# Shaping a minibinder against a Rhodococcus tautomerase

Our target is a tautomerase from Rhodococcus, possibly just one domain of it. Its site offers an exposed beta strand, a neighboring helix and the loops around them. We begin with a 91-residue minibinder that pairs its second strand with the target's strand and lays its first helix against the target's helix.

Target sequence: MPSGRMPAMPSGRMPAMPSGGMPAMPSGRMPAMPLIQISQTPGLTAEQKRATIEAVTQAYADATGKDPAKVWVTITEVPRDSWGVGGTPLG

Starting binder: DSDKFTPSVVAPMIIYDPKTGEEYYIYINVYDDDDDDDDDDLAKVLFNIMTSIFHKIMNHLGNPEISKERLREWIRRNFKNSKFEIVIYID

Predicted starting complex, target first:
Amino acid sequence: MPSGRMPAMPSGRMPAMPSGGMPAMPSGRMPAMPLIQISQTPGLTAEQKRATIEAVTQAYADATGKDPAKVWVTITEVPRDSWGVGGTPLG
Amino acid sequence: DSDKFTPSVVAPMIIYDPKTGEEYYIYINVYDDDDDDDDDDLAKVLFNIMTSIFHKIMNHLGNPEISKERLREWIRRNFKNSKFEIVIYID
């Protein structure tokens, strides 16, 4: 049942959910929005991140036929000392 | 909590620049609310996203332009129907 909850918000804020149930969708509810969440080590400029968001949005819309205006993309930069592989940080 | 998002497709990617030794770790989660998707459609979404991210990272690193068509074909040959982590090396 909770898998039908609203898509993630642009700010990355997670809705609080009641224990033991999911909230009912409001009357006139918004369509579900696809979310593409990207975690990456730092290094890209703000312009490169903007261009990545544009490219990823268009690639998803082209592949699925969905309206690109409905696609949400988030980029989270994870410092290398916070990214572990096999129990060892990258940096 | 059973309310957490469950991604439809995930793509880990490592991009390595042998001239500088820089490694960029990228992890992509795609949350798609279309329940009738098959794995081939989502694999095409993943392929297009990875191609777009690779192109932006190549421009960031200042390397000579690599044809998108050659990259797309290489990924298609190597990762079709694969569950393995995808590693892309920059020439």

Every structure and outcome here is computed, with no experiment to confirm it. Each design makes its swaps in the best binder so far, which we call the baseline.

## Tyr25Ser

Let's start on the binder's strand, where Tyr25 hydrogen-bonds through its backbone to target Thr41 and rests against target Trp83 and Leu90. Provided serine takes its place, the binder's hold is predicted to loosen sharply. No reliable bound arrangement emerges. Serine can make the same backbone bonds, so the missing ring is the likely cause.

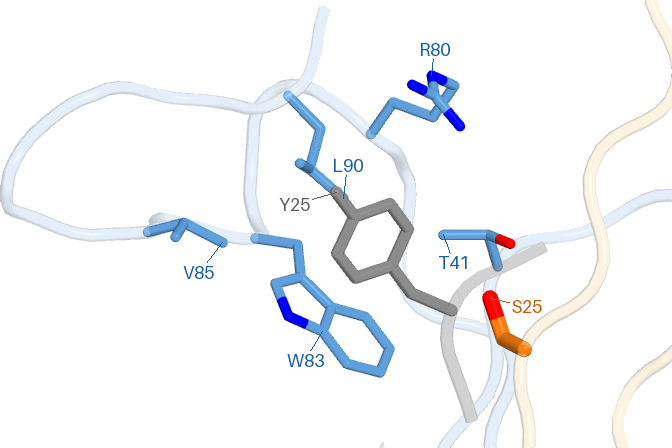
Tyr25Ser, with the old side chain in gray, the new one in orange, and target residues including Thr41, Trp83 and Leu90 in blue. Only one of the repeated predictions is pictured each time, with dashes for its possible hydrogen bonds; the discussion ignores those that don't recur across predictions.

## Asp3Glu/Asp33Glu

Here two acidic loop residues grow longer. Asp3 has no lasting target contact, and Asp33 only grazes target Ala32. Modeled together, the swaps appear to impair binding. The binder's placement becomes uncertain, and such sparse contacts don't tell us why.

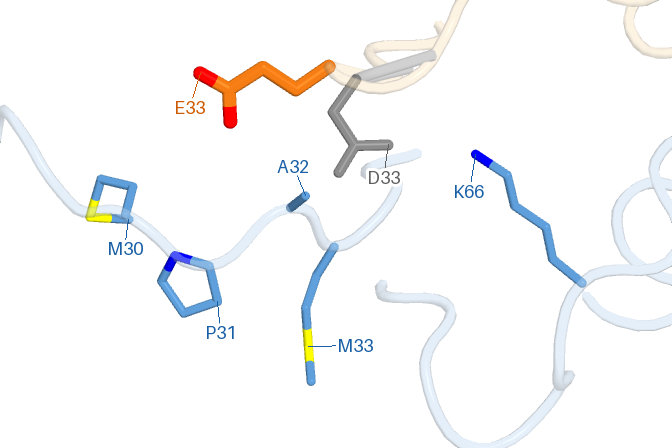
Asp33Glu near target Pro31, Ala32, Met33 and Lys66.

## Ser2Ile

Ser2 sits in the binder's opening loop, without a regular partner on the target. The binder bearing isoleucine here is predicted to stick worse than the baseline. It has no dependable docking position, a result the contacts leave unexplained.

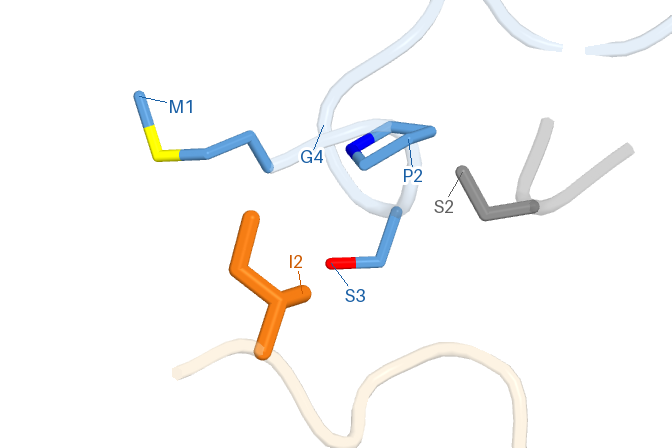
Ser2Ile beside target Met1, Pro2, Ser3 and Gly4.

## Asp32Tyr/Val45Met

In a binder loop, Asp32 hydrogen-bonds to target Tyr60 and forms a salt bridge with target Lys66. Val45, on the binder's helix, nestles against target Tyr60 and Ala63. With tyrosine and methionine in their places, the hold is expected to loosen. We get no trustworthy view of the new contacts. Lost charge, added bulk or both could be responsible.

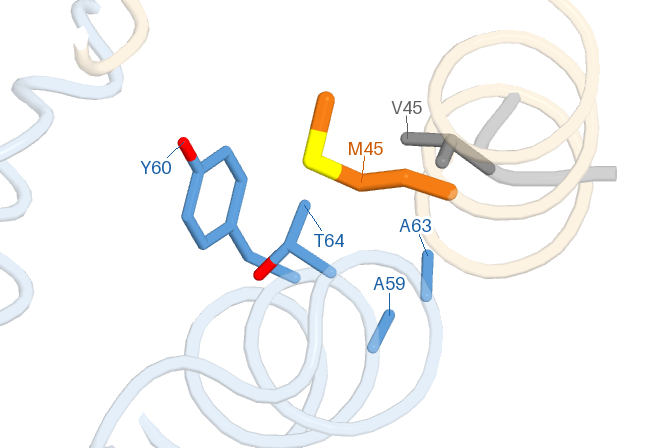
Val45Met among target Ala59, Tyr60, Ala63 and Thr64.

## Tyr25Phe/Asp33Ser

Now Tyr25, lying against target Trp83 and Leu90, gives up its hydroxyl, while Asp33, brushing target Ala32, becomes serine. In the model, this pair appears to weaken binding, and the docking is unsettled. The setback is smaller than with Tyr25Ser, which fits a useful aromatic ring, but we can't divide the cost between the swaps.

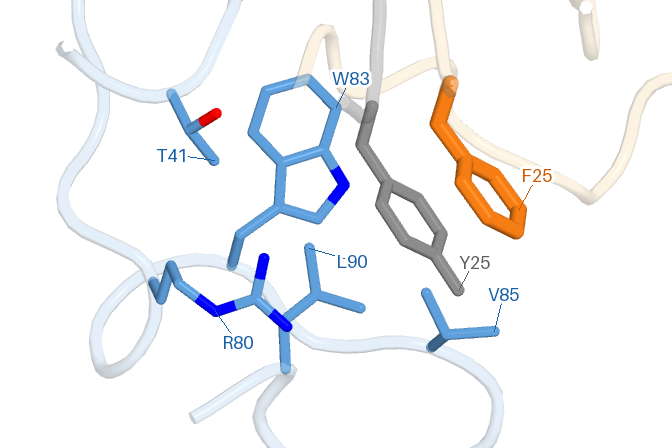
Tyr25Phe with target Thr41, Trp83, Val85 and Leu90.

## Ile49Arg

From the binder's helix, Ile49 reaches Ile36 on the target's strand and Val56 on the target's helix. The binder bearing arginine here sticks worse than the baseline in the prediction, and finds no clear seat. A long, charged side chain probably suits these greasy neighbors poorly.

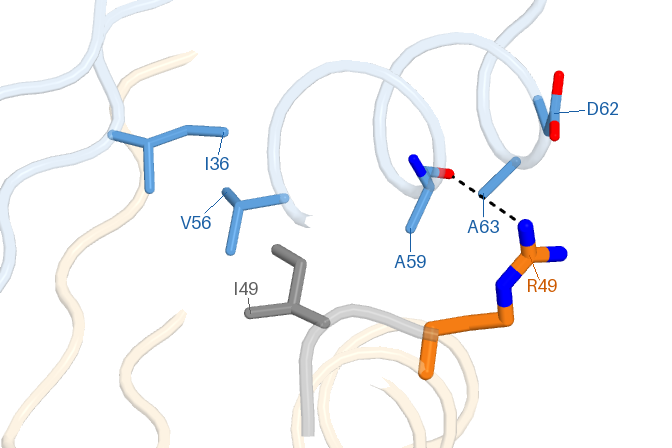
Ile49Arg with target Ile36, Val56, Ala59 and Asp62.

## Lys56Tyr

Farther along that binder helix, Lys56 leans on target Ala51. Provided tyrosine is present, the computed hold loosens. The complex is too uncertain to show what the ring touches, but it may fit less easily than lysine's flexible chain.

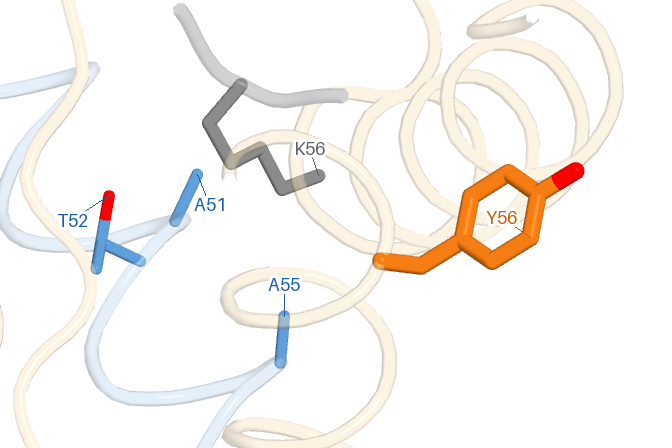
Lys56Tyr opposite target Ala51, Thr52 and Ala55.

## Asp3Phe

We return to Asp3, which makes no consistent contact with the target. What we model is a phenylalanine there, and it appears to impair binding. The binder shifts, yet the ring finds no stable partner either, so the contacts offer no explanation.

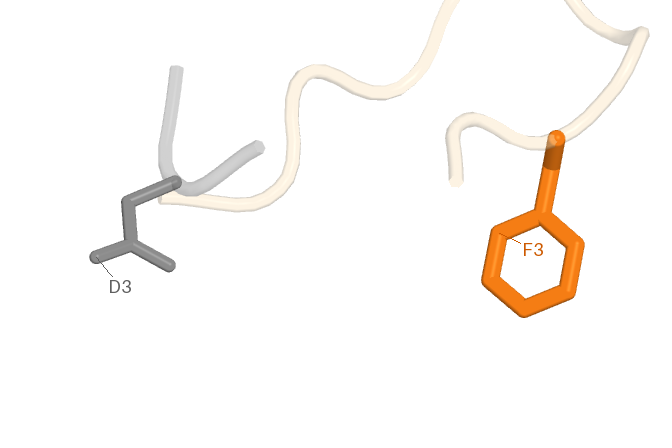
Asp3Phe, with no target residue close enough to draw.

## Tyr25Ile

This design puts isoleucine where Tyr25 meets target Trp83 and Leu90. The resulting binder is predicted to stick far worse than the baseline, and it can't be placed with confidence. Taken with serine and phenylalanine, this suggests that the position needs a broad, flat ring, and that being hydrophobic isn't enough.

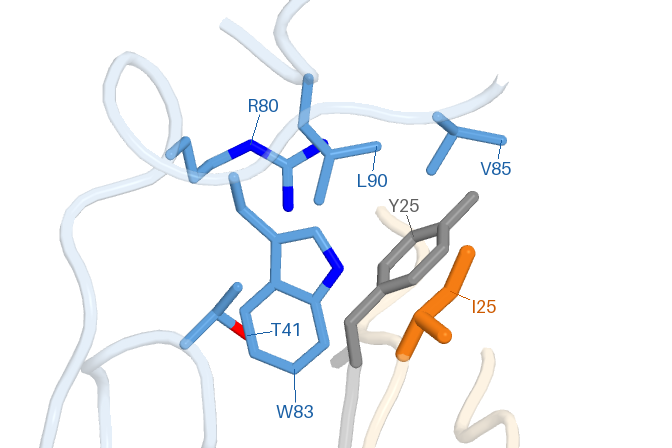
Tyr25Ile near target Thr41, Trp83 and Leu90.

## Asn29Lys/Ser52Glu

On the binder's strand, Asn29 pairs backbones with target Gln37 and makes a further hydrogen bond to it. On the binder's helix, Ser52 touches target Ala55. With lysine and glutamate in their places, the predicted hold tightens greatly, and this becomes our baseline.

Lys29 keeps only the backbone pairing, and Glu52 still touches target Ala55. The binder shifts, so that its Glu23 gains a salt bridge with target Arg80 and its Tyr31 both presses on and hydrogen-bonds to target Gln37. Binder Tyr27 leaves target Trp83. The benefit may come from this reseating, though we can't credit either swap alone.

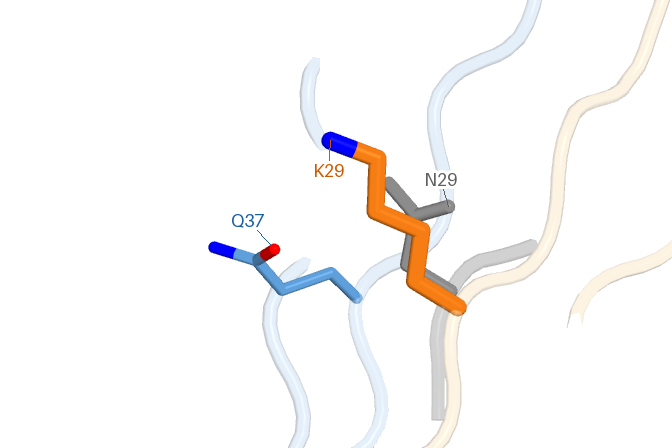
Asn29Lys beside target Gln37.

## Asn48Ala/Glu52Met

Both positions lie on the binder's helix, Asn48 against target Ala59 and Glu52 against target Ala55. We model alanine and methionine there, and they appear to impair binding severely.

Ala48 only skims target Ala59, while Met52 stays on target Ala55. As the binder moves, its Tyr31 loses target Gln37 and its Lys44 loses target Ala63, although its Tyr24 and Tyr27 pick up target Gly43 and Trp83, respectively. Either swap might be undoing the favorable seating.

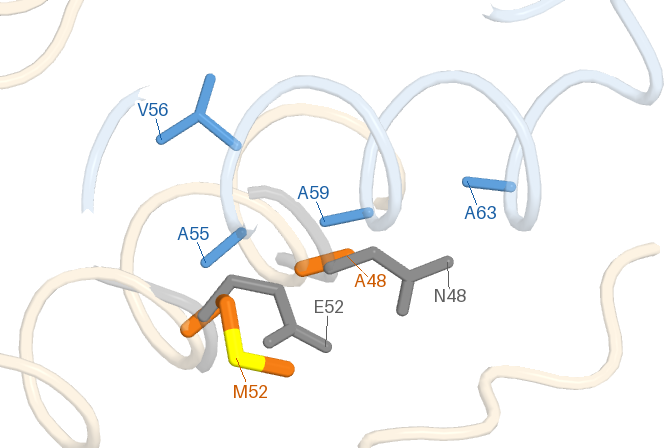
Asn48Ala/Glu52Met along target Ala55, Val56, Ala59 and Ala63.

## Val45Glu

Recall that Val45 tucks against target Tyr60 and Ala63. The binder bearing glutamate here is expected to stick far worse than the baseline. No convincing complex forms, plausibly because a carboxylate would have to shed water to occupy this largely nonpolar spot.

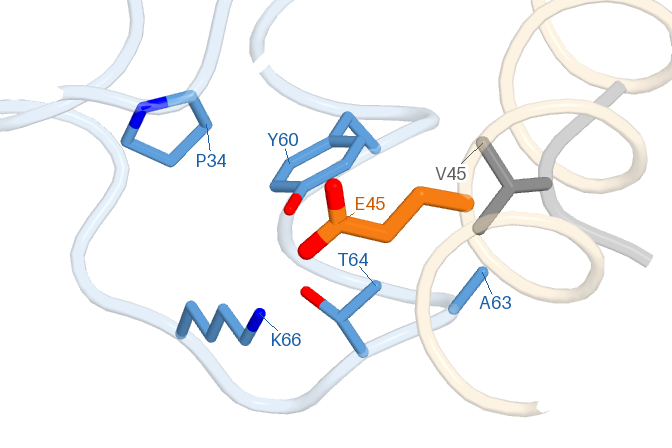
Val45Glu with target Tyr60, Ala63, Thr64 and Lys66.

## Lys56Tyr on the Asn29Lys/Ser52Glu baseline

In the present baseline, Lys56 lies across both Ala51 and Thr52 of the target. Provided tyrosine replaces it, the modeled hold loosens greatly.

The ring keeps only target Ala51, and the binder shifts. Its Tyr27 regains target Trp83, but its Glu23 loses the salt bridge to target Arg80, its Tyr25 leaves target Val85, and its Tyr31 loses the hydrogen bond to target Gln37. In both backgrounds, a rigid ring seems a poor substitute for a pliable chain.

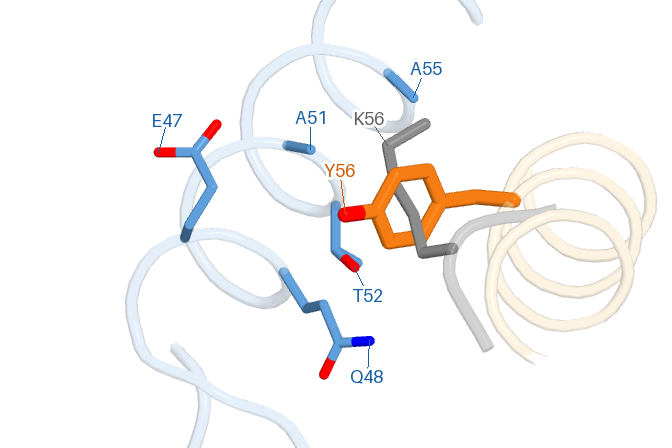
Lys56Tyr with target Gln48, Ala51, Thr52 and Ala55.

## His60Met

His60, on the binder's helix, sits against target Leu44 and Gln48, hydrogen-bonding to that glutamine and to the backbone of target Gly43. Methionine, modeled here, appears to impair binding. It preserves the packing but loses the hydrogen bonds, and a shift brings binder Tyr27 onto target Trp83. Histidine's polar nitrogens probably supply something that packing can't.

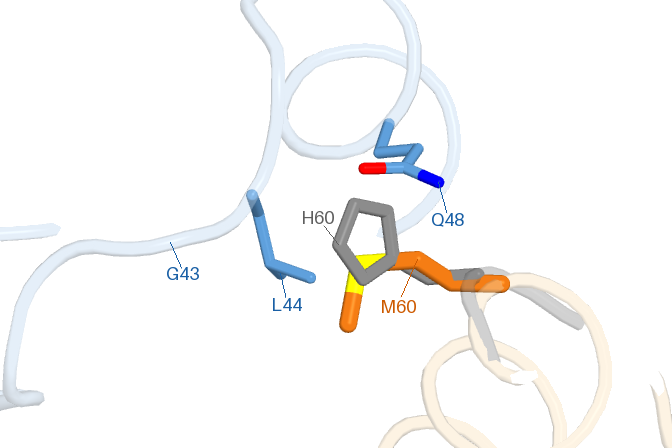
His60Met beside target Gly43, Leu44 and Gln48.

## Val45Tyr

What about tyrosine where Val45 meets target Tyr60 and Ala63? This binder is predicted to stick far worse than the baseline, with no well-defined position on the target. Methionine, glutamate and tyrosine are all larger than valine, so crowding could explain them all, though methionine came with another swap.

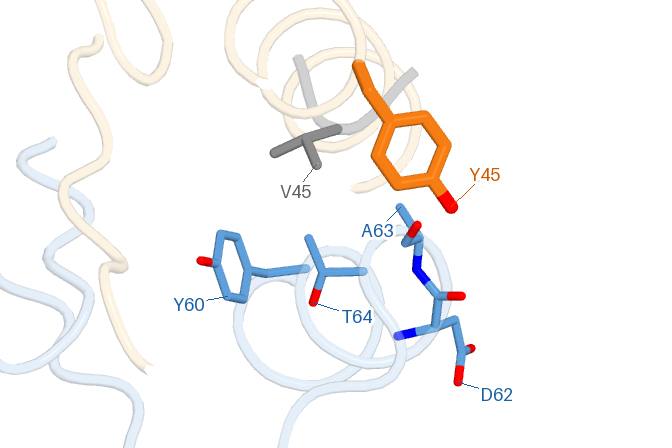
Val45Tyr among target Tyr60, Asp62, Ala63 and Thr64.

## Ile26Gln/Ile49Phe

Ile26 on the binder's strand touches target Gln40, while Ile49 on its helix contacts target Ile36 and Val56. With glutamine and phenylalanine present, the hold is expected to slacken greatly. The bound geometry is unclear. Added polarity on the strand or added bulk on the helix could each disturb the fit.

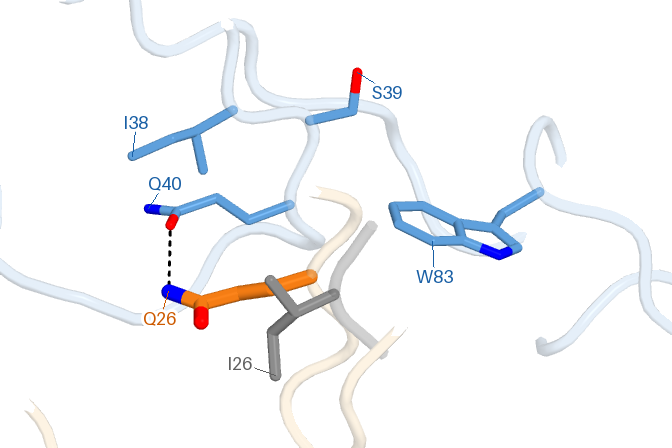
Ile26Gln near target Ile38, Ser39, Gln40 and Trp83.

## Ile49Met

Now Ile49 alone changes, offering methionine to target Ile36 and Val56. In the model, this appears to damage binding badly, and the binder has no secure placement. Since arginine and the design containing phenylalanine also fall short, isoleucine's compact, branched shape probably matters along with its oiliness.

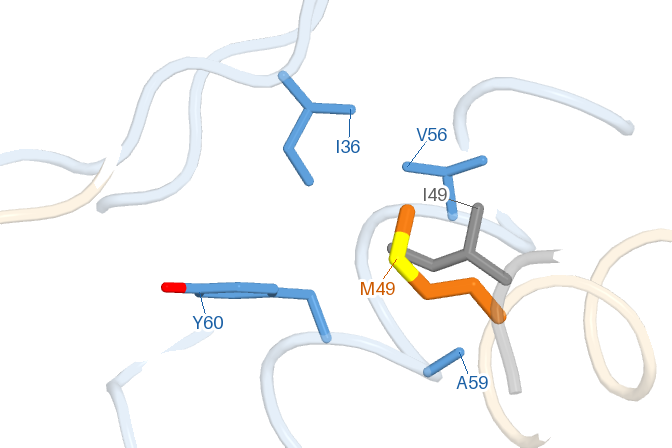
Ile49Met with target Ile36, Val56, Ala59 and Tyr60.

## Tyr27His

In the baseline, Tyr27 on the binder's strand pairs its backbone with target Ser39. The binder bearing histidine here is computed to stick far worse.

His27 keeps that pairing and even touches target Trp83. But the binder moves, pulling its Tyr25 from target Val85, its Asp33 from target Pro34 and its Val45 from target Ala63. Those scattered losses likely outweigh the local gain.

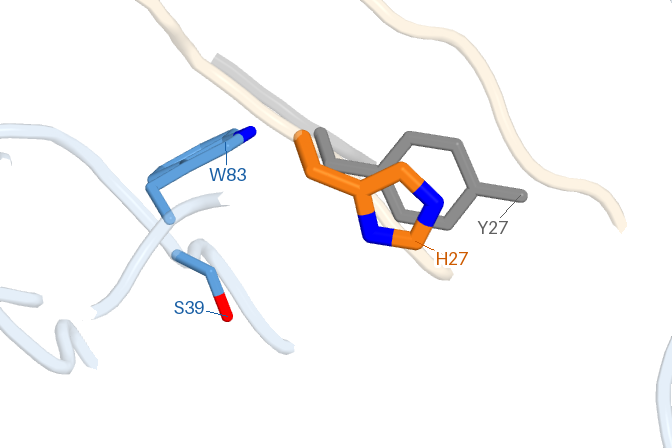
Tyr27His beside target Ser39 and Trp83.

## Ile57Tyr

Ile57 lies on the binder's helix and has no persistent contact with the target. Provided tyrosine is present, the predicted hold tightens, and we keep the swap.

Tyr57 reaches target Leu44, and the binder adjusts so that its Tyr27 again rests on target Trp83. The longer side chain probably spans a gap that isoleucine leaves open. The Trp83 contact also returns in several poorer designs, so it is unlikely to explain the gain alone.

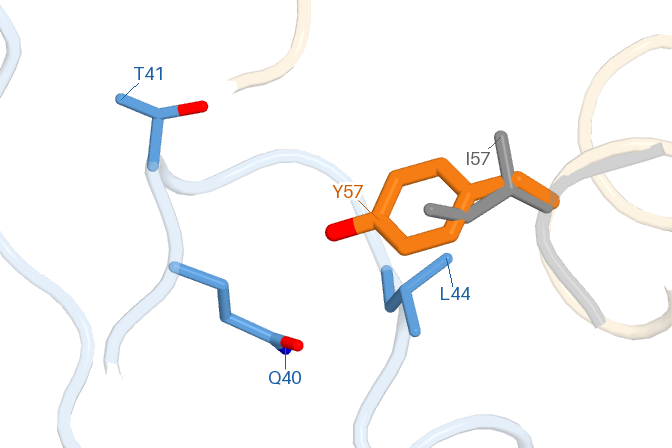
Ile57Tyr with target Gln40, Thr41 and Leu44.

## Asn29Lys/Ser52Glu/Ile57Tyr

Our best design carries these three swaps. It is predicted to bind far better than the starting binder, and its interface is modeled with confidence.

Final binder: DSDKFTPSVVAPMIIYDPKTGEEYYIYIKVYDDDDDDDDDDLAKVLFNIMTEIFHKYMNHLGNPEISKERLREWIRRNFKNSKFEIVIYID

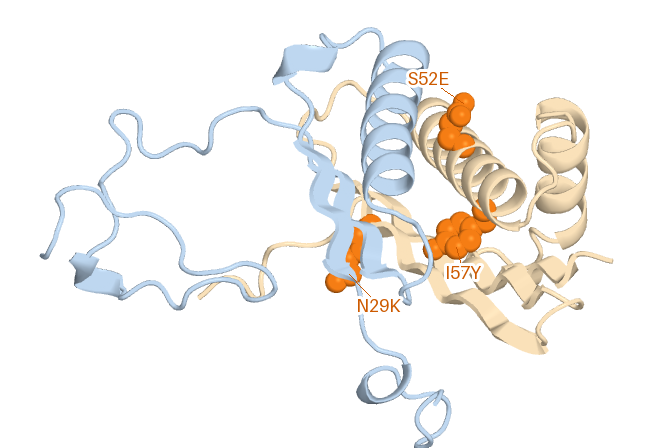
The whole complex, with the target in pale blue, the binder in pale orange and the Asn29Lys/Ser52Glu/Ile57Tyr side chains as orange spheres.

So what does this target want? The predictions favor a binder strand whose positions 25, 27, 29 and 31 pair backbones with target Thr41, Ser39, Gln37 and Leu35. Tyrosine suits position 25, against target Trp83, Val85 and Leu90, and does better than histidine at 27. In the loop beyond, the best design presents aspartates at 32, 33 and 37 to target Lys66.

On the binder's helix, the predictions favor compact, branched hydrophobic residues: Val45 against target Tyr60 and Ala63, and Ile49 against target Ile36 and Val56. They also favor flexible Lys56, a Tyr57 that reaches target Leu44, and a His60 that hydrogen-bonds to target Gly43 and Gln48. Binder Lys29 and Glu52 are supported as a pair.

They argue against removing the ring at binder position 25, adding bulk or charge at 45 or 49, putting tyrosine at 56, or using methionine at 49 or 60. Even swaps at positions 2 and 3, with no lasting target contact, carry a predicted cost. Favor side chains that add contact while preserving the fit across both strand and helix.